Reading an antibody interface on a bacterial SUI1 domain

The target is a bacterial SUI1 domain-containing protein. Its sequence: MRQESYKKQVPQGTQVYSTDPDPLPPPAAPDPGPPPKQQTARIWRDSKRRKGKTVTVIGGLQHDPATFEELLKTLKKSLGAGGTFKDGEIEIQGDHREAISAFFLKLGYKVKAVGG

The binder is an antibody Fv, numbered sequentially along each chain. It starts as: VH: QVQLVQSGAEVKKPGASVKVSCKASGYTFGFLDIHWVRQAPGQGLEWMGTIGMIYGDTNYAQKFQGRVSMTRDTSTSTVYMELSSLRYEDTAVYYCARDMLSKSDTGDLYPVGGLEYWGQGTLVTVSS VL: QSVLTQPASVSGSPGQSITISCTGTSSNIGSRNRVSWYQQHPGKAPKLMIYEVSRRPSGVSSRFSGSKSGNTASLTISGLQAEDEADYYCFSFINLTTGVFGGGTKLTVL

The two are predicted to dock like this:
Amino acid sequence: MRQESYKKQVPQGTQVYSTDPDPLPPPAAPDPGPPPKQQTARIWRDSKRRKGKTVTVIGGLQHDPATFEELLKTLKKSLGAGGTFKDGEIEIQGDHREAISAFFLKLGYKVKAVGG
Amino acid sequence: QVQLVQSGAEVKKPGASVKVSCKASGYTFGFLDIHWVRQAPGQGLEWMGTIGMIYGDTNYAQKFQGRVSMTRDTSTSTVYMELSSLRYEDTAVYYCARDMLSKSDTGDLYPVGGLEYWGQGTLVTVSS
Amino acid sequence: QSVLTQPASVSGSPGQSITISCTGTSSNIGSRNRVSWYQQHPGKAPKLMIYEVSRRPSGVSSRFSGSKSGNTASLTISGLQAEDEADYYCFSFINLTTGVFGGGTKLTVL
Repeated sequence: MRQESYKKQVPQGTQVYSTDPDPLPPPAAPDPGPPPKQQTARIWRDSKRRKGKTVTVIGGLQHDPATFEELLKTLKKSLGAGGTFKDGEIEIQGDHREAISAFFLKLGYKVKAVGG
Repeated sequence: QVQLVQSGAEVKKPGASVKVSCKASGYTFGFLDIHWVRQAPGQGLEWMGTIGMIYGDTNYAQKFQGRVSMTRDTSTSTVYMELSSLRYEDTAVYYCARDMLSKSDTGDLYPVGGLEYWGQGTLVTVSS
Repeated sequence: QSVLTQPASVSGSPGQSITISCTGTSSNIGSRNRVSWYQQHPGKAPKLMIYEVSRRPSGVSSRFSGSKSGNTASLTISGLQAEDEADYYCFSFINLTTGVFGGGTKLTVL
């Protein structure tokens, strides 16, 4: 019996990962209110705020402070990178746009690359 | 630079198993899905399955269900594909490939846009 | 063989345009937007040329274009060059989790 794989640090009941290949948002499970699937994570690279060092910024989210702390902690641990949360934005050291985008998509968020 | 480096060629007898490794570098391992694709000599590409990196969830082509196992080891940035009960027709080059996120004209991102990065291939020969 | 049907071979002369078809059903081509195309030279791994029906990855020549009409996806190569001689495969999903390649098309440049 393989049981360990579902014990990852992602809420099991709130995770909707869209694998539908259509570019339009797929029909989802009934809308449960303001969960991750109702939010869009906006993700971009920034090299100006840390004296030229590249960071990945995640904005556009609405959560309580505890949820932001959990997301930040998980991202820092998973990426092996430093990071901070301030003024509604998560900031992770390095260019991790692709990995962070996949992370939020897997948690059920919509994701938008800023700049296009 | 994204690289997928696979283990070396193998020769196996019918009925044995083979385990091919695919070591990832040049990107943050553990987030984007890995696909396995094989190609018998003189034949086309055949999709075998995927392993999702975040949860370890797998999806196998029905043809390989019960004979294939895909696993990952995040500590070594490596994925594995194991094929059991080998037959002569399993002689092929086996590729790992990483998918990409698809991006709409408005910047929306979606999973599984295409197989952007490929390993060099691993020849598995099944012979007596 | 494959549920995605490609011609076994196509040929063209340098400078011409050619089109490679990939025909499936409404469930794997007609209603899907995750069709991709791969180029493979002998002894090499495949290279992604087109994703999401018509988009090119960075570094792929604009001579390569993709389209879809009904249940047929198409790869068009304009200004054909000797190095375009290769095998070409379409790929799509037959449901939410299962992918499939077309049978492949050998392009010869004469």

The site spans helical residues around target S78–L79 and E98–L107, and a strand at K110–A113. All structures and binding changes here are computed, and none is measured.

Would heavy-chain F31M/Y110H help or hurt binding? F31, in CDR-H1, nestles against target S78, L79, A99 and F103, while Y110, in CDR-H3, grazes target L105.

Result: It is predicted to hurt, and no reliable binding arrangement emerges. Flexible methionine may fill the largely nonpolar patch less well than a ring, though either substitution could be responsible.

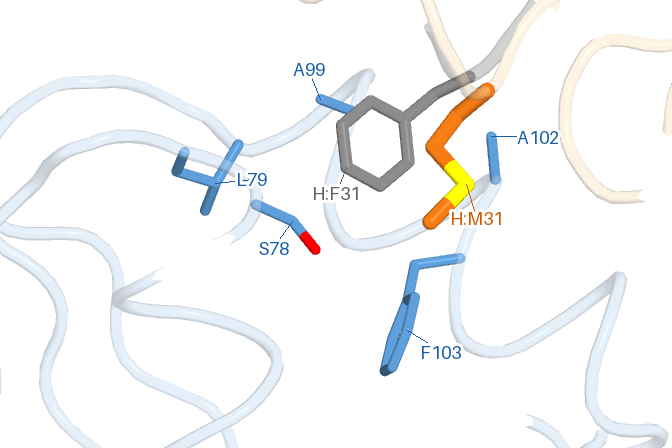
Heavy-chain F31M overlaid on the earlier pose near target S78, L79, A99 and F103, with the old side chain gray, the new one orange and target residues blue. Only one of the repeated predictions is pictured each time, with dashes for its possible hydrogen bonds; the text follows the consensus of the predictions, so the two can differ.

Does heavy-chain Y55I/D57Y/P111N strengthen binding? In CDR-H2, Y55 leans on target K106 and D57 forms a salt bridge with it. P111, in CDR-H3, touches target Y17 and L105.

Result: No, predicted binding weakens. The model cannot place this variant confidently. Removing a charge partner and nonpolar contacts together may cost too much.

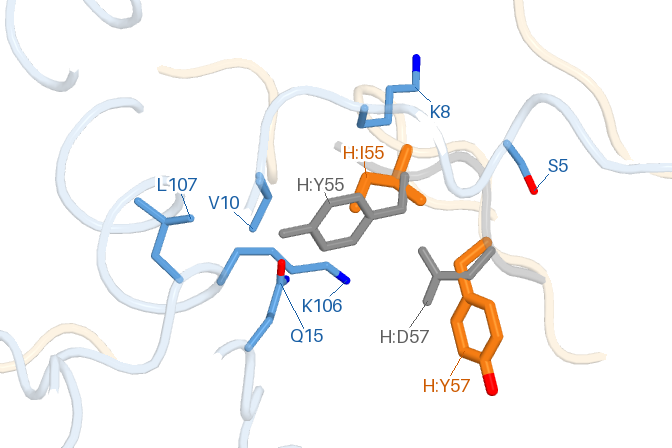
Heavy-chain Y55I/D57Y overlaid on the earlier pose near target K106 and L107.

Is heavy-chain I54F with light-chain R34V/L96P a gain, a loss or neutral? I54 rests against target F103 and K106. Neither light-chain residue makes steady contact.

Result: A predicted loss, with no dependable pose. Phenylalanine might crowd the helix, or proline might distort CDR-L3.

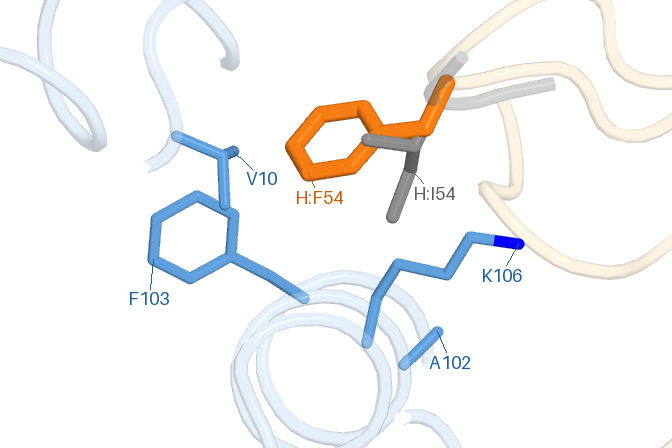
Heavy-chain I54F overlaid on the earlier pose near target A102, F103 and K106.

Does heavy-chain N59P/T106S reduce affinity? N59, in CDR-H2, has no steady target contact. T106, in CDR-H3, hydrogen-bonds through its backbone to target K112.

Result: No, predicted affinity rises, and this becomes the current lead. S106 keeps the backbone bond and P59 makes no steady contact. The binder repositions, losing the salt bridge from heavy-chain D57 to target K106. These contacts do not explain the gain.

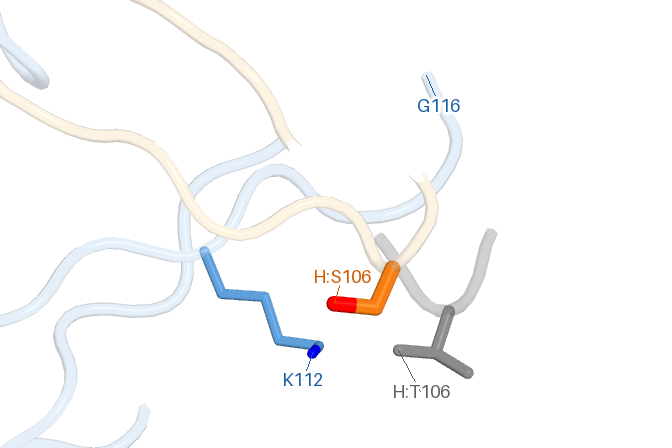
Heavy-chain T106S beside target K112 and G116.

Would heavy-chain Y55I/D108E/L109W help or hurt? Y55 now touches target K7 and K106 and hydrogen-bonds to the latter's backbone. In CDR-H3, D108 forms a salt bridge with target K112, and L109 lies against target V111, pairing backbone to backbone.

Result: It hurts badly in the prediction, leaving no trustworthy pose. Longer or bulkier side chains may upset the fit along the strand, though Y55's hydroxyl is lost too.

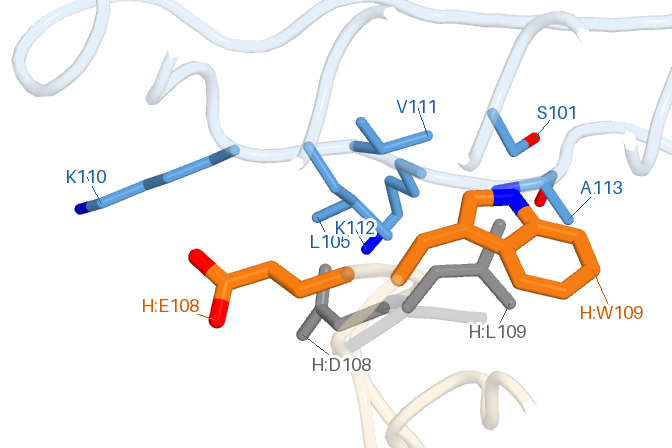
Heavy-chain D108E/L109W overlaid on the earlier pose near target V111, K112 and A113.

Does heavy-chain Y55L alone bring stronger binding? It replaces that same tyrosine beside target K7 and K106.

Result: No, modelled binding weakens. The binder moves, and L55 finds no steady contact. Leucine cannot supply tyrosine's side-chain hydrogen bond, which probably matters in this lead's arrangement.

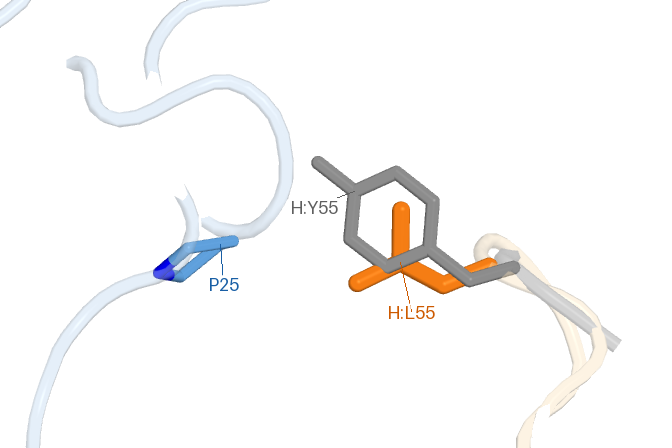
Heavy-chain Y55L near target P25, with the old binder overlaid on the new pose.

Is heavy-chain K103Y with light-chain L96S/T97Y a gain, a loss or neutral? K103, in CDR-H3, brushes target A113 and G116. In CDR-L3, T97 grazes target K106 and L96 has no steady partner.

Result: A large predicted loss, with the placement uncertain. The new rings may crowd the interface edge, but such faint original contacts explain little.

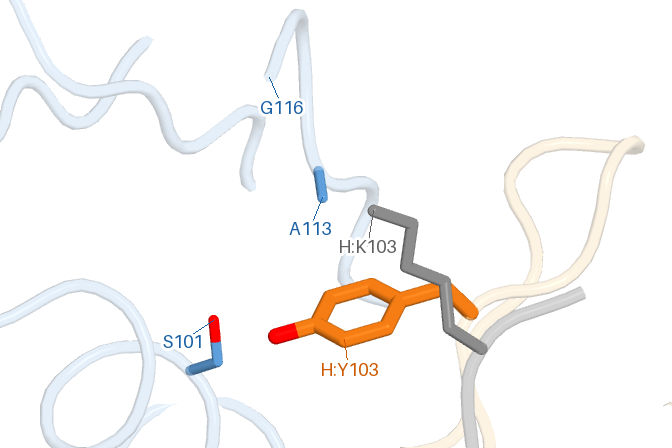
Heavy-chain K103Y near target S101, A113 and G116.

Does heavy-chain F31T/G107R/Y110I reduce affinity? F31 covers the patch around target L79 and F103, G107 in CDR-H3 pairs its backbone with that of target A113, and Y110 skims target L105.

Result: Yes, predicted affinity falls sharply, and no convincing pose remains. Small, polar threonine probably covers the patch poorly. As in the first round, however, F31 and Y110 change together, so their effects cannot be separated.

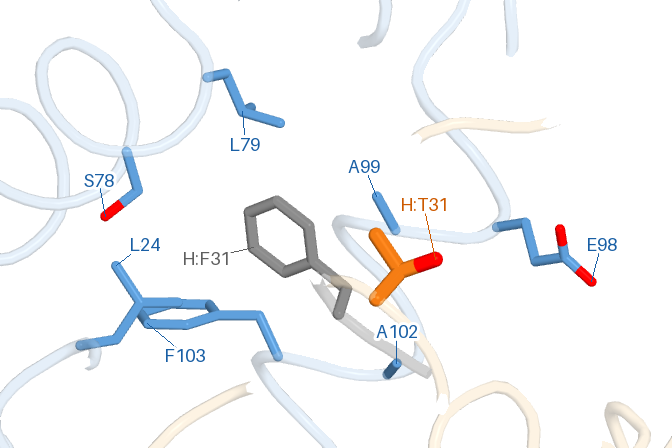
Heavy-chain F31T overlaid on the earlier pose near target S78, L79, A99 and F103.

Would heavy-chain M53W/P59L with light-chain N95D help or hurt? These CDR-H2 and CDR-L3 residues have no steady hold on the target.

Result: It is predicted to hurt greatly, and the model finds no reliable placement. The contacts offer no explanation, though altered loop shapes are possible.

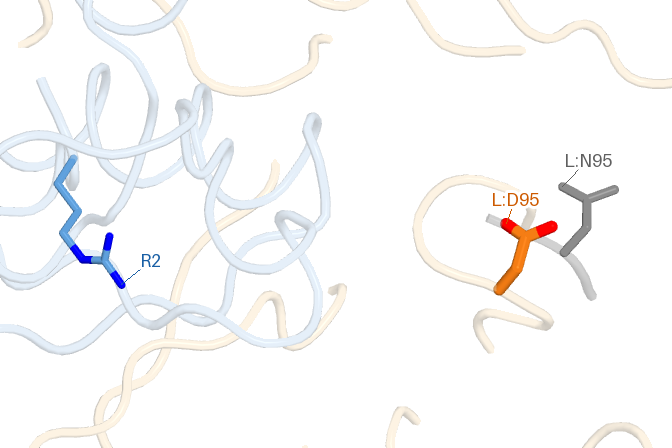
Light-chain N95D near target R2.

Does heavy-chain T28F strengthen binding? T28, in CDR-H1, hydrogen-bonds to target H96 and sits against target A99.

Result: No, predicted binding is far weaker, with no credible pose. This lone substitution removes a hydroxyl and adds a large ring, which likely fits poorly here.

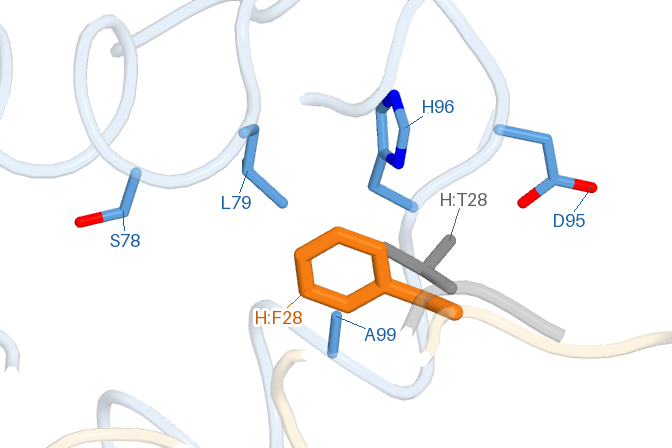
Heavy-chain T28F overlaid on the earlier pose near target H96 and A99.

Is heavy-chain D99E a gain, a loss or neutral? D99, in CDR-H3, makes no steady target contact.

Result: A large predicted gain, which becomes the current lead. E99 forms a salt bridge with target K106, and as the binder resettles, heavy-chain L101 gains contact with target A102. Glutamate's extra methylene probably brings the same negative charge within reach of the lysine.

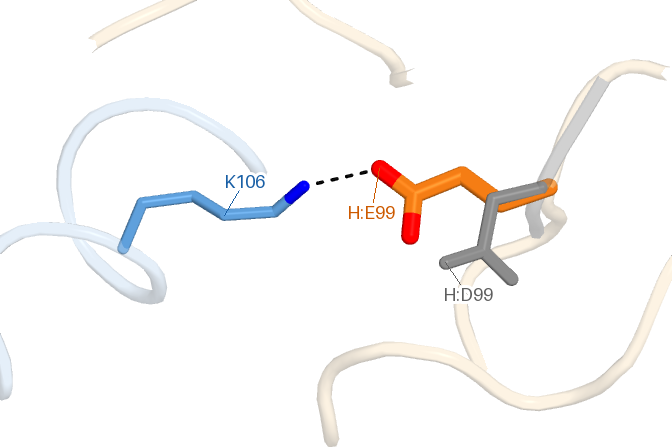
Heavy-chain D99E and target K106, with the old binder overlaid on the new pose.

Does heavy-chain V112I reduce affinity? V112, in CDR-H3, has no steady partner on the target.

Result: No, predicted affinity stays about level, and the current lead stands. The binder's position changes, but I112 also makes no steady contact, so its added carbon seems to contribute little.

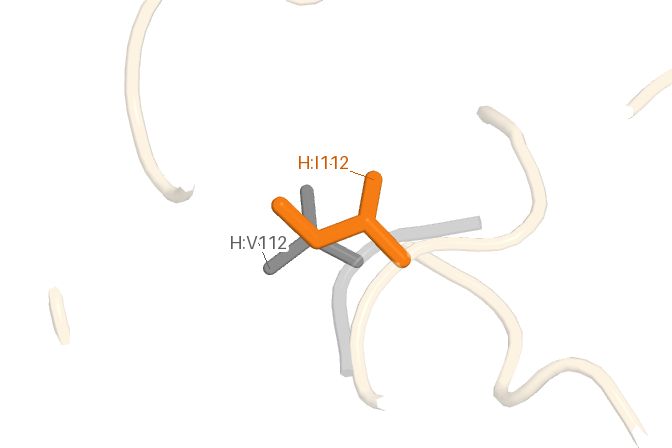
Heavy-chain V112I, with no target residue close enough to draw.

Would heavy-chain L101Y with light-chain L96Y help or hurt? L101, in CDR-H3, fits against target S101, A102 and L105, while L96 lacks steady contact.

Result: It hurts severely in the model, which settles on no dependable pose. Tyrosine may be too large for leucine's place on the helix, although the light-chain substitution could also contribute.

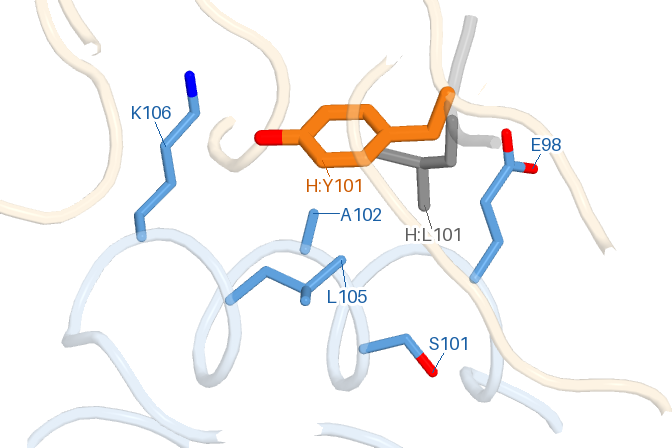
Heavy-chain L101Y near target S101, A102 and L105.

Does heavy-chain P59N/G107D bring stronger binding? P59 makes no steady contact, and G107 shares a backbone hydrogen bond with target A113.

Result: No, predicted binding weakens. D107 keeps that bond and adds packing against target A113, while the restored N59 stays out of steady contact. The binder shifts, however, and heavy-chain Y55 loses its hold on target K106, which may outweigh the added contact.

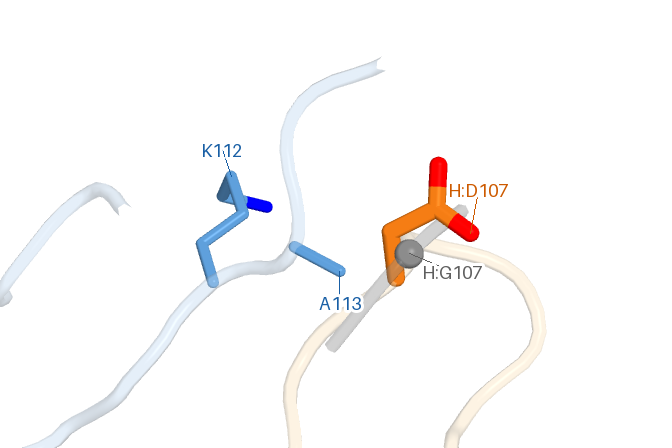
Heavy-chain G107D beside target K112 and A113.

Is heavy-chain Y55L/G107T/P111S a gain, a loss or neutral? Y55 touches target K106 and hydrogen-bonds to its backbone, G107 bonds to the backbone of target A113, and P111 rests on target L105.

Result: A predicted gain, giving a new lead. The new residues touch only lightly: L55 at target K106 and L107, T107 at target K112, and S111 at target L105. In the rearranged complex, heavy-chain D108 takes over the backbone bond to target A113 and lies against K112, while heavy-chain I54 reaches target L107. Heavy-chain T28 loses target H96 and A99, and heavy-chain L101 loses target L105. Since Y55L alone hurt an earlier lead, the benefit may come from the overall refit, and no single substitution can be credited.

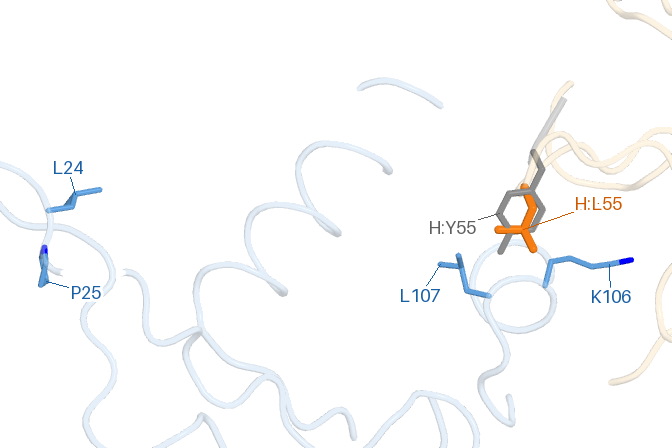
Heavy-chain Y55L near target P25, K106 and L107.

The best design overall carries heavy-chain Y55L/N59P/D99E/T106S/G107T/P111S. It is predicted to bind far better than the start, with a confidently modelled interface. Its sequence: VH: QVQLVQSGAEVKKPGASVKVSCKASGYTFGFLDIHWVRQAPGQGLEWMGTIGMILGDTPYAQKFQGRVSMTRDTSTSTVYMELSSLRYEDTAVYYCAREMLSKSDSTDLYSVGGLEYWGQGTLVTVSS VL: QSVLTQPASVSGSPGQSITISCTGTSSNIGSRNRVSWYQQHPGKAPKLMIYEVSRRPSGVSSRFSGSKSGNTASLTISGLQAEDEADYYCFSFINLTTGVFGGGTKLTVL

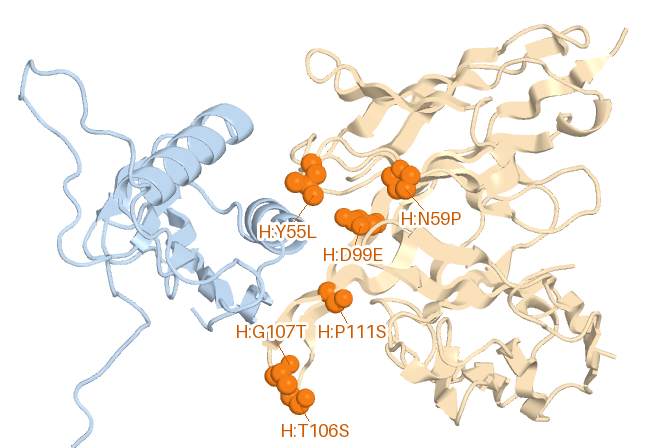
The final complex, with the target pale blue, the binder pale orange and side chains that differ from the start as orange spheres.

What does this target want from a binder? The predictions favor nonpolar cover for its helices: aromatic heavy-chain F31 over target L79, A99 and F103, with aliphatic heavy-chain L32, I54 and L101 along target A102, F103 and L107. Light-chain L96 adds contact with target L105.

They also favor complementary charges that can reach their partners. The clearest case is glutamate at heavy-chain 99, which in the final design shares target K106 with heavy-chain D33, while heavy-chain R98 pairs with target E98. Along the strand, heavy-chain D108 and Y110 make backbone hydrogen bonds to target A113 and V111, so a CDR-H3 shape that allows this pairing seems important.

The predictions argue against a large ring at heavy-chain 28. Less certainly, because those substitutions came in groups, they discourage replacing heavy-chain F31 and Y110 or enlarging heavy-chain I54, L101 and L109. The preference at heavy-chain 55 appears to depend on the surrounding loops.